Single Swaps in a Minibinder Against a RelE Family Toxin

The target was a RelE family protein, the toxin component of a bacterial toxin-antitoxin system. Its binding site was a patch of strands carrying aliphatic and aromatic side chains, bordered by arginines, loops and helical segments.

Target sequence: MRIIALSTLKTFWEENPEYMDAKEPTLAWYRHALAADWCAPADVKQDFRNASILKDGRAVFNIAGNKYRLVVWTNDAYRVMYIRFIGTHAQYDKIDVQTI

Starting minibinder, 71 residues: SEFKKAYEEVLSKFPKHEQELVEAAADENGNVNKKLLIGLLEMYVRQAPKSEKELKKIVKKYIKKLKKLAQ

Predicted starting complex, target first:
């Protein structure tokens, strides 16, 4: 998949050292997603069974168990993911996932 | 070119914090991948919230223009 962008993910722990334990699990997700050829939501769920598939091509991934949430927009036809949000579970509870 | 001009116009319609999506279609030399640009804009239209309805309407118009220019 084409992922927009690794820098968005890196900024999360580089600007907030308290989130440094997000680094390796998020990079593991990123390396897998970069190599993946996801054509449909079922392909995502096959690779990440705890992922939430939302309407309008949104997906939510769990990072480091339940500690962090990663929200993306996807276009499977073009093999593109757009990183909309990375944050703690508490930060995720404060957003409206359908409006990011 | 007309395509590149249309690319720059639609880019300018996005707020600065969303421009990264559109800029991903261009390389460091300013060359625009036409198919990728159209795909990224179509993704925006499908997935952006209803609160963005005016920008979605503008982007839909540019998708039509860009598809014609890419023929």
């Amino acid at each position: 998949m084409r992922i927009i962008a690794l820098s968005t993910l890196k900024t999360f722990w580089e600007e907030n050292p308290e989130y440094m334990d997000a680094k390796e699990p998020t990079l593991a997700w990123y390396r897998h997603a970069l190599a993946a050829d996801w054509c449909a939501p079922a392909d995502v769920k096959q690779d990440f069974r705890n992922a939430s598939i939302l309407k309008d091509g949104r997906a939510v991934f769990n990072i480091a168990g339940n500690k962090y949430r990663l929200v993306v927009w996807t276009n499977d036809a073009y093999r593109v993911m757009y990183i909309r949000f990375i944050g703690t579970h508490a930060q995720y509870d404060k957003i409206d996932v359908q409006t990011i | 070119s007309e395509f590149k001009k249309a690319y720059e116009e639609v880019l300018s319609k996005f707020p600065k914090h969303e421009q990264e999506l559109v800029e991903a279609a261009a390389d460091e030399n300013g060359n625009v991948n036409k198919k990728l640009l159209i795909g990224l804009l179509e993704m925006y239209v499908r997935q952006a919230p209803k609160s963005e309805k005016e920008l979605k309407k503008i982007v839909k118009k540019y998708i039509k223009k860009l598809k014609k220019l890419a023929q």

In the starting model, binder helix 2 lay against target I4, A5, Y82 and R84, while helix 3 and the following loop ran from target R2 and Y78 past V80 and W73 to T99. All structures and outcomes here were computed, not measured in an assay. Each round made one swap in the baseline, the best design up to that point.

Round 1. M43A, in helix 3, reduced predicted binding. The methionine had packed against target W73, T74, N75, V80 and Y82, and the alanine variant could not be placed reliably. Trimming the side chain to a methyl group probably left the center of the interface unfilled.

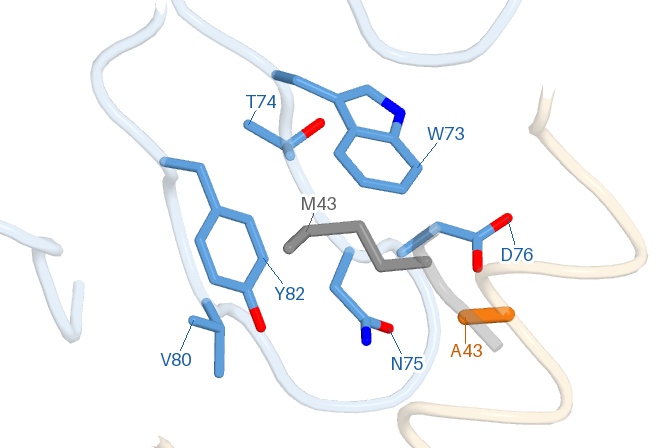
M43A beside target W73, T74, N75, V80 and Y82, with the old side chain in gray, the new one in orange and target residues in blue. These views use one predicted model apiece and draw its polar contacts as dashes; a bond that most other predictions lack is treated as absent in the text.

Round 2. E42I, also in helix 3, was disfavored by the calculation. The glutamate had formed a hydrogen bond with target Y78, which an isoleucine side chain cannot do. That loss may explain why no well-defined complex emerged.

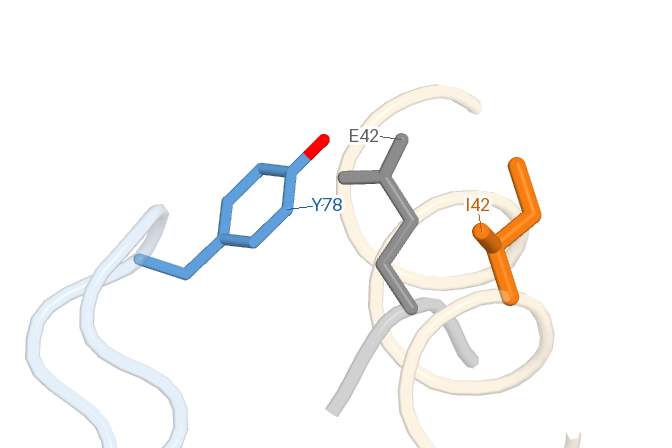
E42I beside target Y78.

Round 3. The helix 2 swap E20G was predicted to be deleterious. The glutamate had rested against target A5, and with glycine the binder's placement became uncertain. Glycine offers no side chain for packing and may also have loosened the helix.

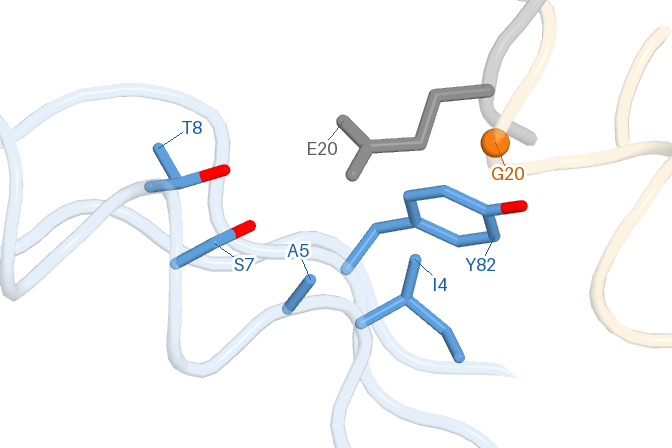
E20G near target I4, A5, S7 and T8.

Round 4. Predicted binding was reduced by A48R, in the loop after helix 3. Alanine had sat against target W73, whereas the variant found no convincing fit. Arginine was probably too bulky there, and its charge may have been unwelcome near target R58 and R84.

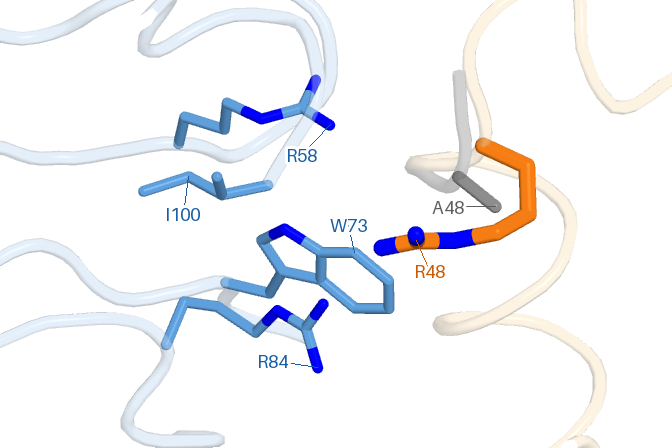
A48R overlaid on the baseline pose, with target R58, W73, R84 and I100.

Round 5. The calculation disfavored L21E, in helix 2. Leucine had packed against the ring of target Y82, and the glutamate variant gave no dependable arrangement. The likely cost was burying a charge against a largely nonpolar surface.

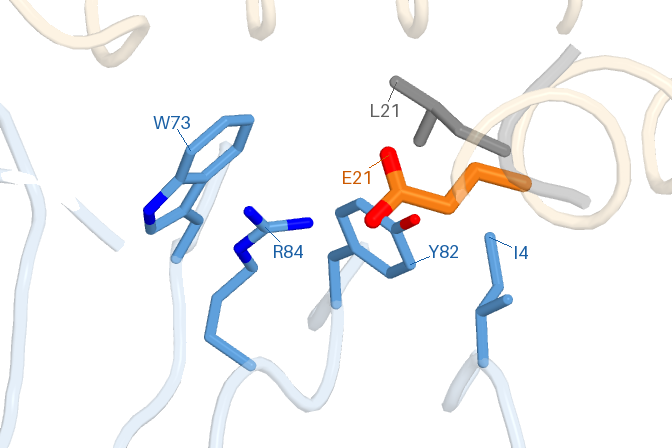
L21E overlaid on the baseline pose, with target I4, W73, Y82 and R84.

Round 6. L21F, at the same position, greatly improved predicted binding. Phenylalanine kept the contact with target Y82 and also reached target I4, suggesting that its ring covered this hydrophobic patch more fully. Two contacts lapsed elsewhere, binder M43 with target Y82 and binder Q47 with target G57. The L21F design became the baseline.

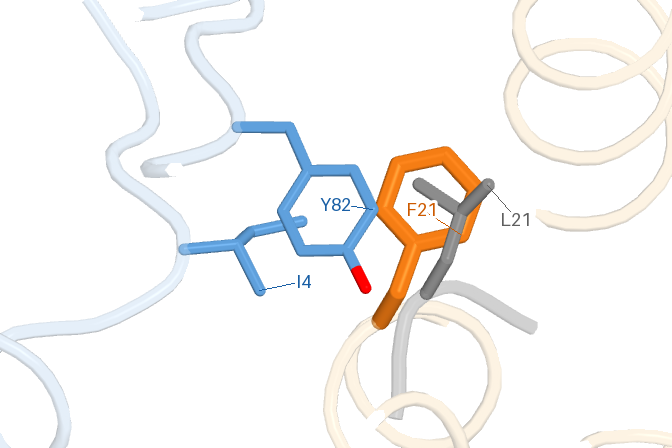
L21F beside target I4 and Y82.

Round 7. M43Y was predicted to be strongly deleterious. Methionine had fitted among target W73, T74, N75 and V80, but tyrosine left the binding mode unresolved. Taken with M43A, this suggested a space that needed filling by a flexible side chain and could not accept a rigid ring.

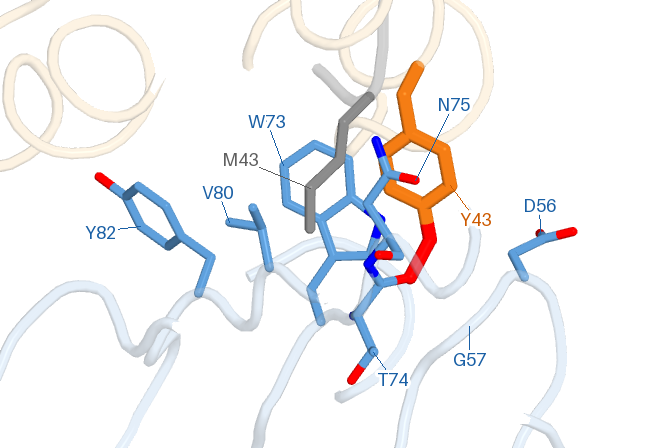
M43Y among target W73, T74, N75 and V80.

Round 8. H17L, in helix 2, sharply reduced predicted binding. The histidine had only grazed target Y82, yet the leucine variant had no reliable position on the target. So slight a contact did not explain so large an effect.

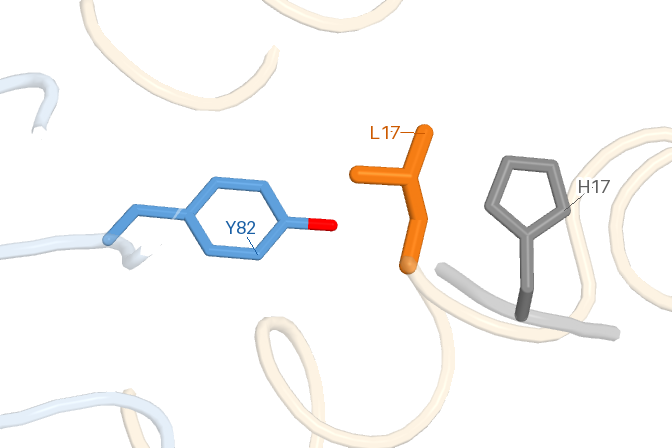
H17L overlaid on the baseline pose, with target Y82.

Round 9. The helix 3 swap L36W was disfavored. Leucine had lain against target R2, and tryptophan kept that contact while adding one with target V80. The contacts did not account for the decline, a reminder that touching more of the target need not help.

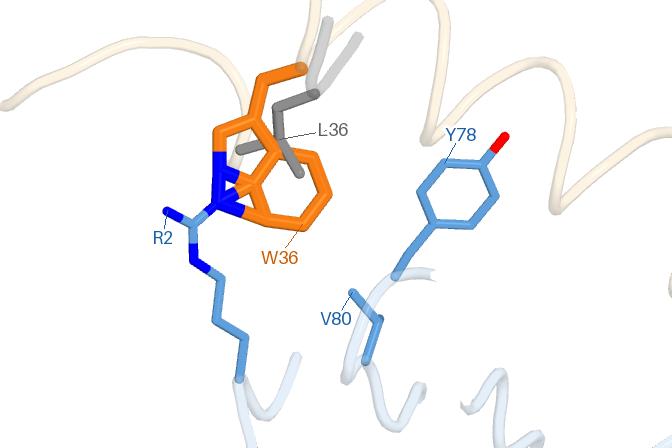
L36W near target R2, Y78 and V80.

Round 10. With L40F, one turn along helix 3, predicted binding was greatly reduced. Leucine had packed against target V80, and the variant yielded no trustworthy complex. The same substitution had been favored at binder position 21, but here there was probably too little room for a ring.

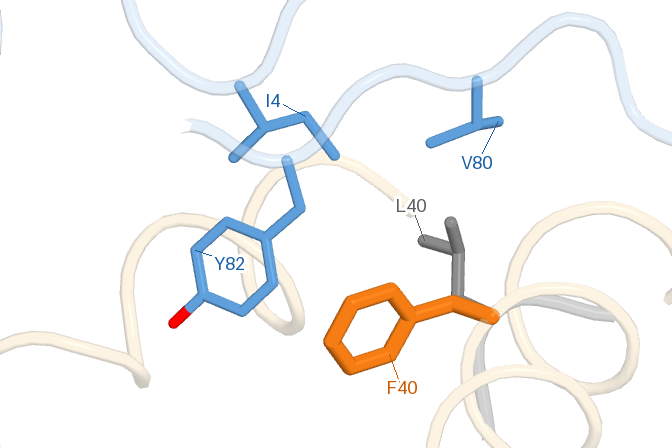
L40F overlaid on the baseline pose, with target I4, V80 and Y82.

Round 11. E52K, in the loop before helix 4, was predicted to be beneficial. Neither residue made a lasting contact with the target, so the interface offered no direct explanation. The charge reversal may have acted within the binder or over a longer range. It joined L21F in the baseline.

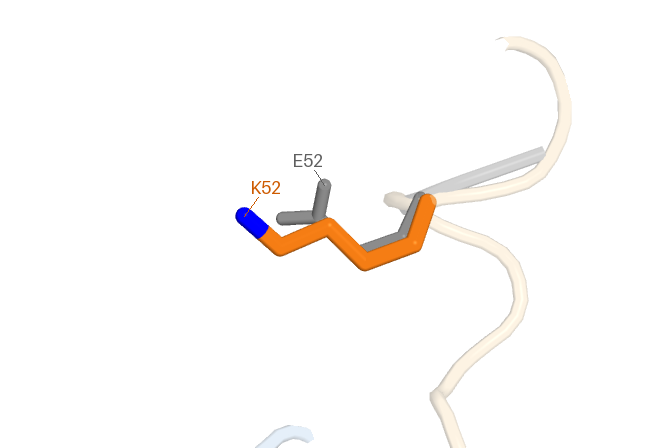
E52K, with no target residue close enough to be drawn.

Round 12. The calculation strongly disfavored P49L, in the same loop. Proline had packed against target W73 and T99, and with leucine the binder's location was in doubt. Since both residues are nonpolar, proline's compact shape or its restraint of the backbone probably mattered.

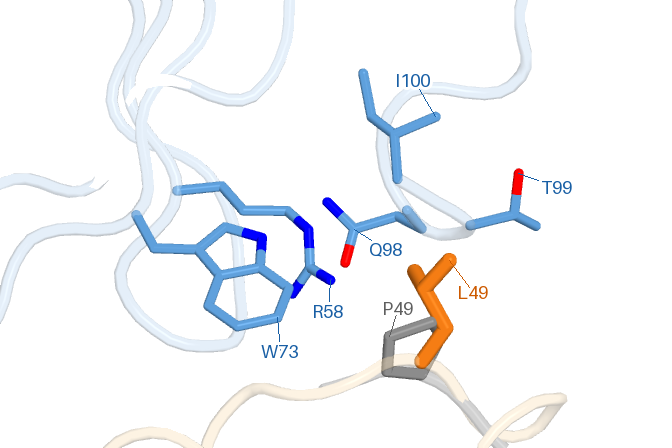
P49L overlaid on the baseline pose, with target R58, W73, Q98 and T99.

Round 13. E42Y greatly reduced predicted binding. It removed the glutamate that bonded to target Y78, and no credible complex was obtained. With isoleucine also disfavored, the position appeared to prefer a carboxylate accepting a hydrogen bond over a side chain that might pack against the target's ring.

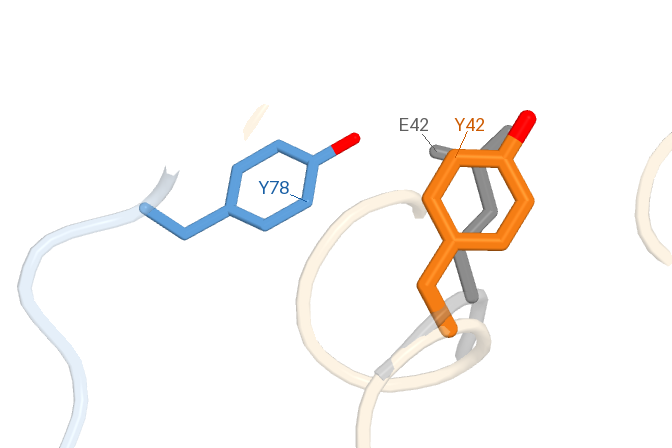
E42Y overlaid on the baseline pose, with target Y78.

Round 14. F21W was predicted to be highly deleterious. Phenylalanine had spanned target I4 and Y82, while the tryptophan variant could not be positioned with confidence. The series at this position suggested a nonpolar space of limited size, which leucine underfilled and tryptophan exceeded.

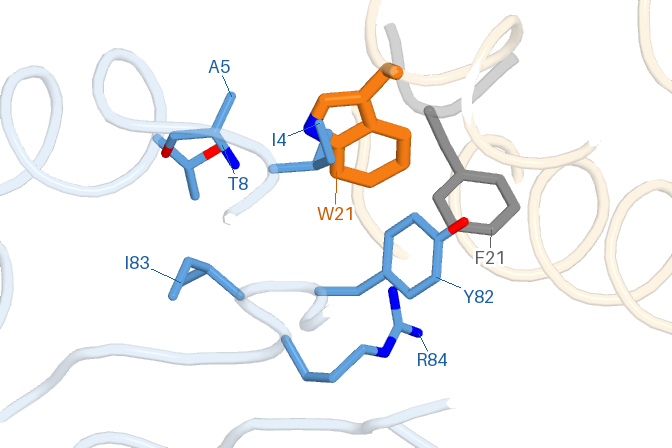
F21W near target I4, A5, T8 and Y82.

Round 15. Q47N, at the end of helix 3, was strongly disfavored. Asparagine retained the hydrogen bonds with target D56 and R58 and the packing against W73, but lost the bonds to the target's T74 backbone and N75. The binder also shifted. Its K35, L36 and G39 gained contacts with target Y78, V80 and N75, respectively, while its E18 lost target Y82 and R84 and its E20 lost a hydrogen bond to target S7. One methylene shorter, the amide apparently could not reach all its partners.

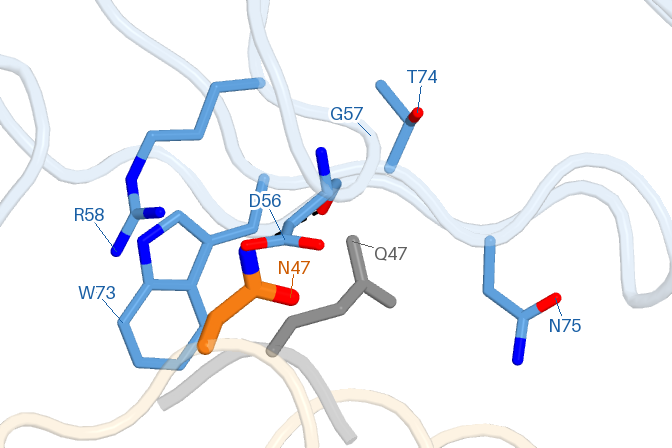
Q47N among target D56, R58, W73, T74 and N75.

Round 16. Predicted binding was sharply reduced by E18Q, in helix 2. Glutamate had made a hydrogen bond to target Y82 and a salt bridge with target R84, and the variant settled into no clear pose. Glutamine has nearly the same shape and can still form hydrogen bonds, which pointed to the negative charge as the important feature.

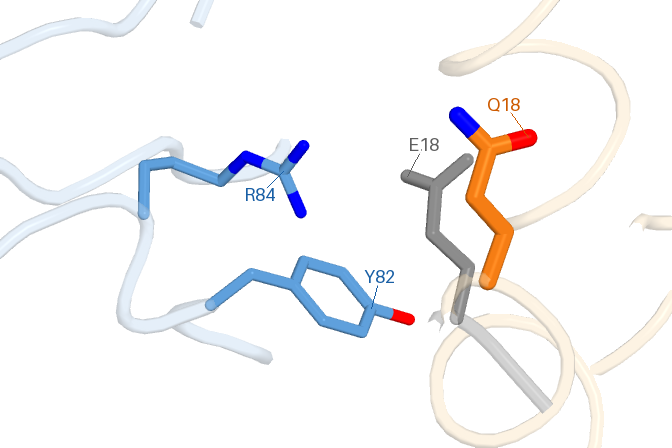
E18Q beside target Y82 and R84.

Round 17. V59I, in helix 4, improved predicted binding. Neither side chain consistently touched the target, so contacts did not explain the gain. The extra carbon may have tightened the binder's own packing. The swap was kept.

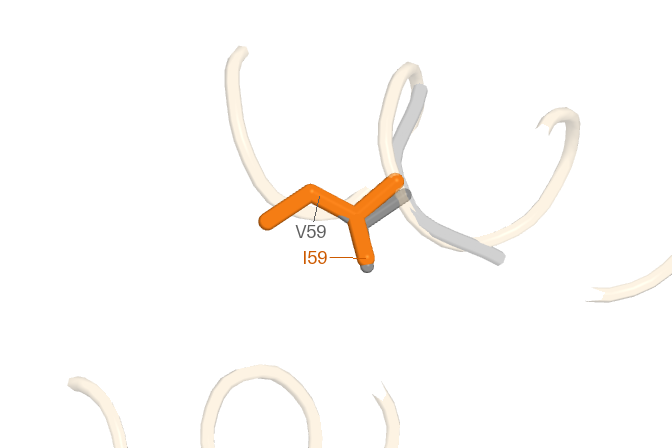
V59I, with no target residue near enough to be shown.

The best design combined L21F, E52K and V59I. The calculation favored it by a wide margin over the start, and its interface was predicted with confidence.

Final sequence: SEFKKAYEEVLSKFPKHEQEFVEAAADENGNVNKKLLIGLLEMYVRQAPKSKKELKKIIKKYIKKLKKLAQ

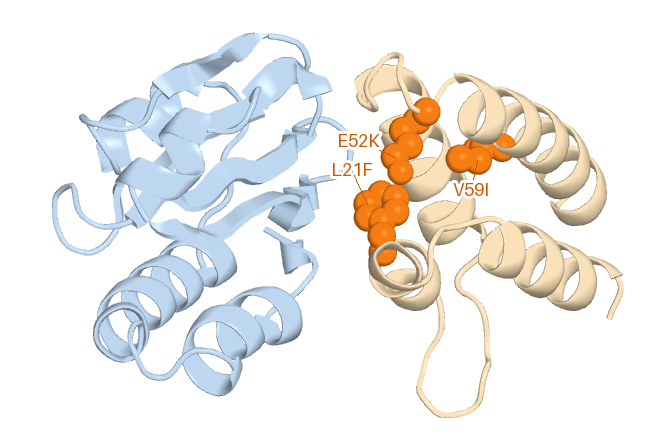
The final complex, with the target in pale blue, the binder in pale orange and the side chains from L21F, E52K and V59I as orange spheres.

Against this target, the predictions favored a closely fitted nonpolar center. On the binder, that meant phenylalanine at 21 against target I4 and Y82, leucine at 40 against target V80, and flexible methionine at 43 between target W73 and V80. Compact A48 and P49 covered target W73, and leucine at 36 was preferred to tryptophan beside target R2.

Around that center, they favored polar groups of the appropriate charge and reach: glutamate at 18 for target Y82 and R84, at 20 for target A5 and S7, and at 42 for target Y78, with glutamine at 47 bridging the target backbone at D56 and T74. Binder H17, K52 and I59 were also preferred, for reasons the contacts did not reveal. The changes to avoid, by these predictions, were shrinking residues 20, 43 or 47, placing charge at 21 or 48, removing it from 18 or 42, and introducing rings at 40 or 43 or tryptophan at 21.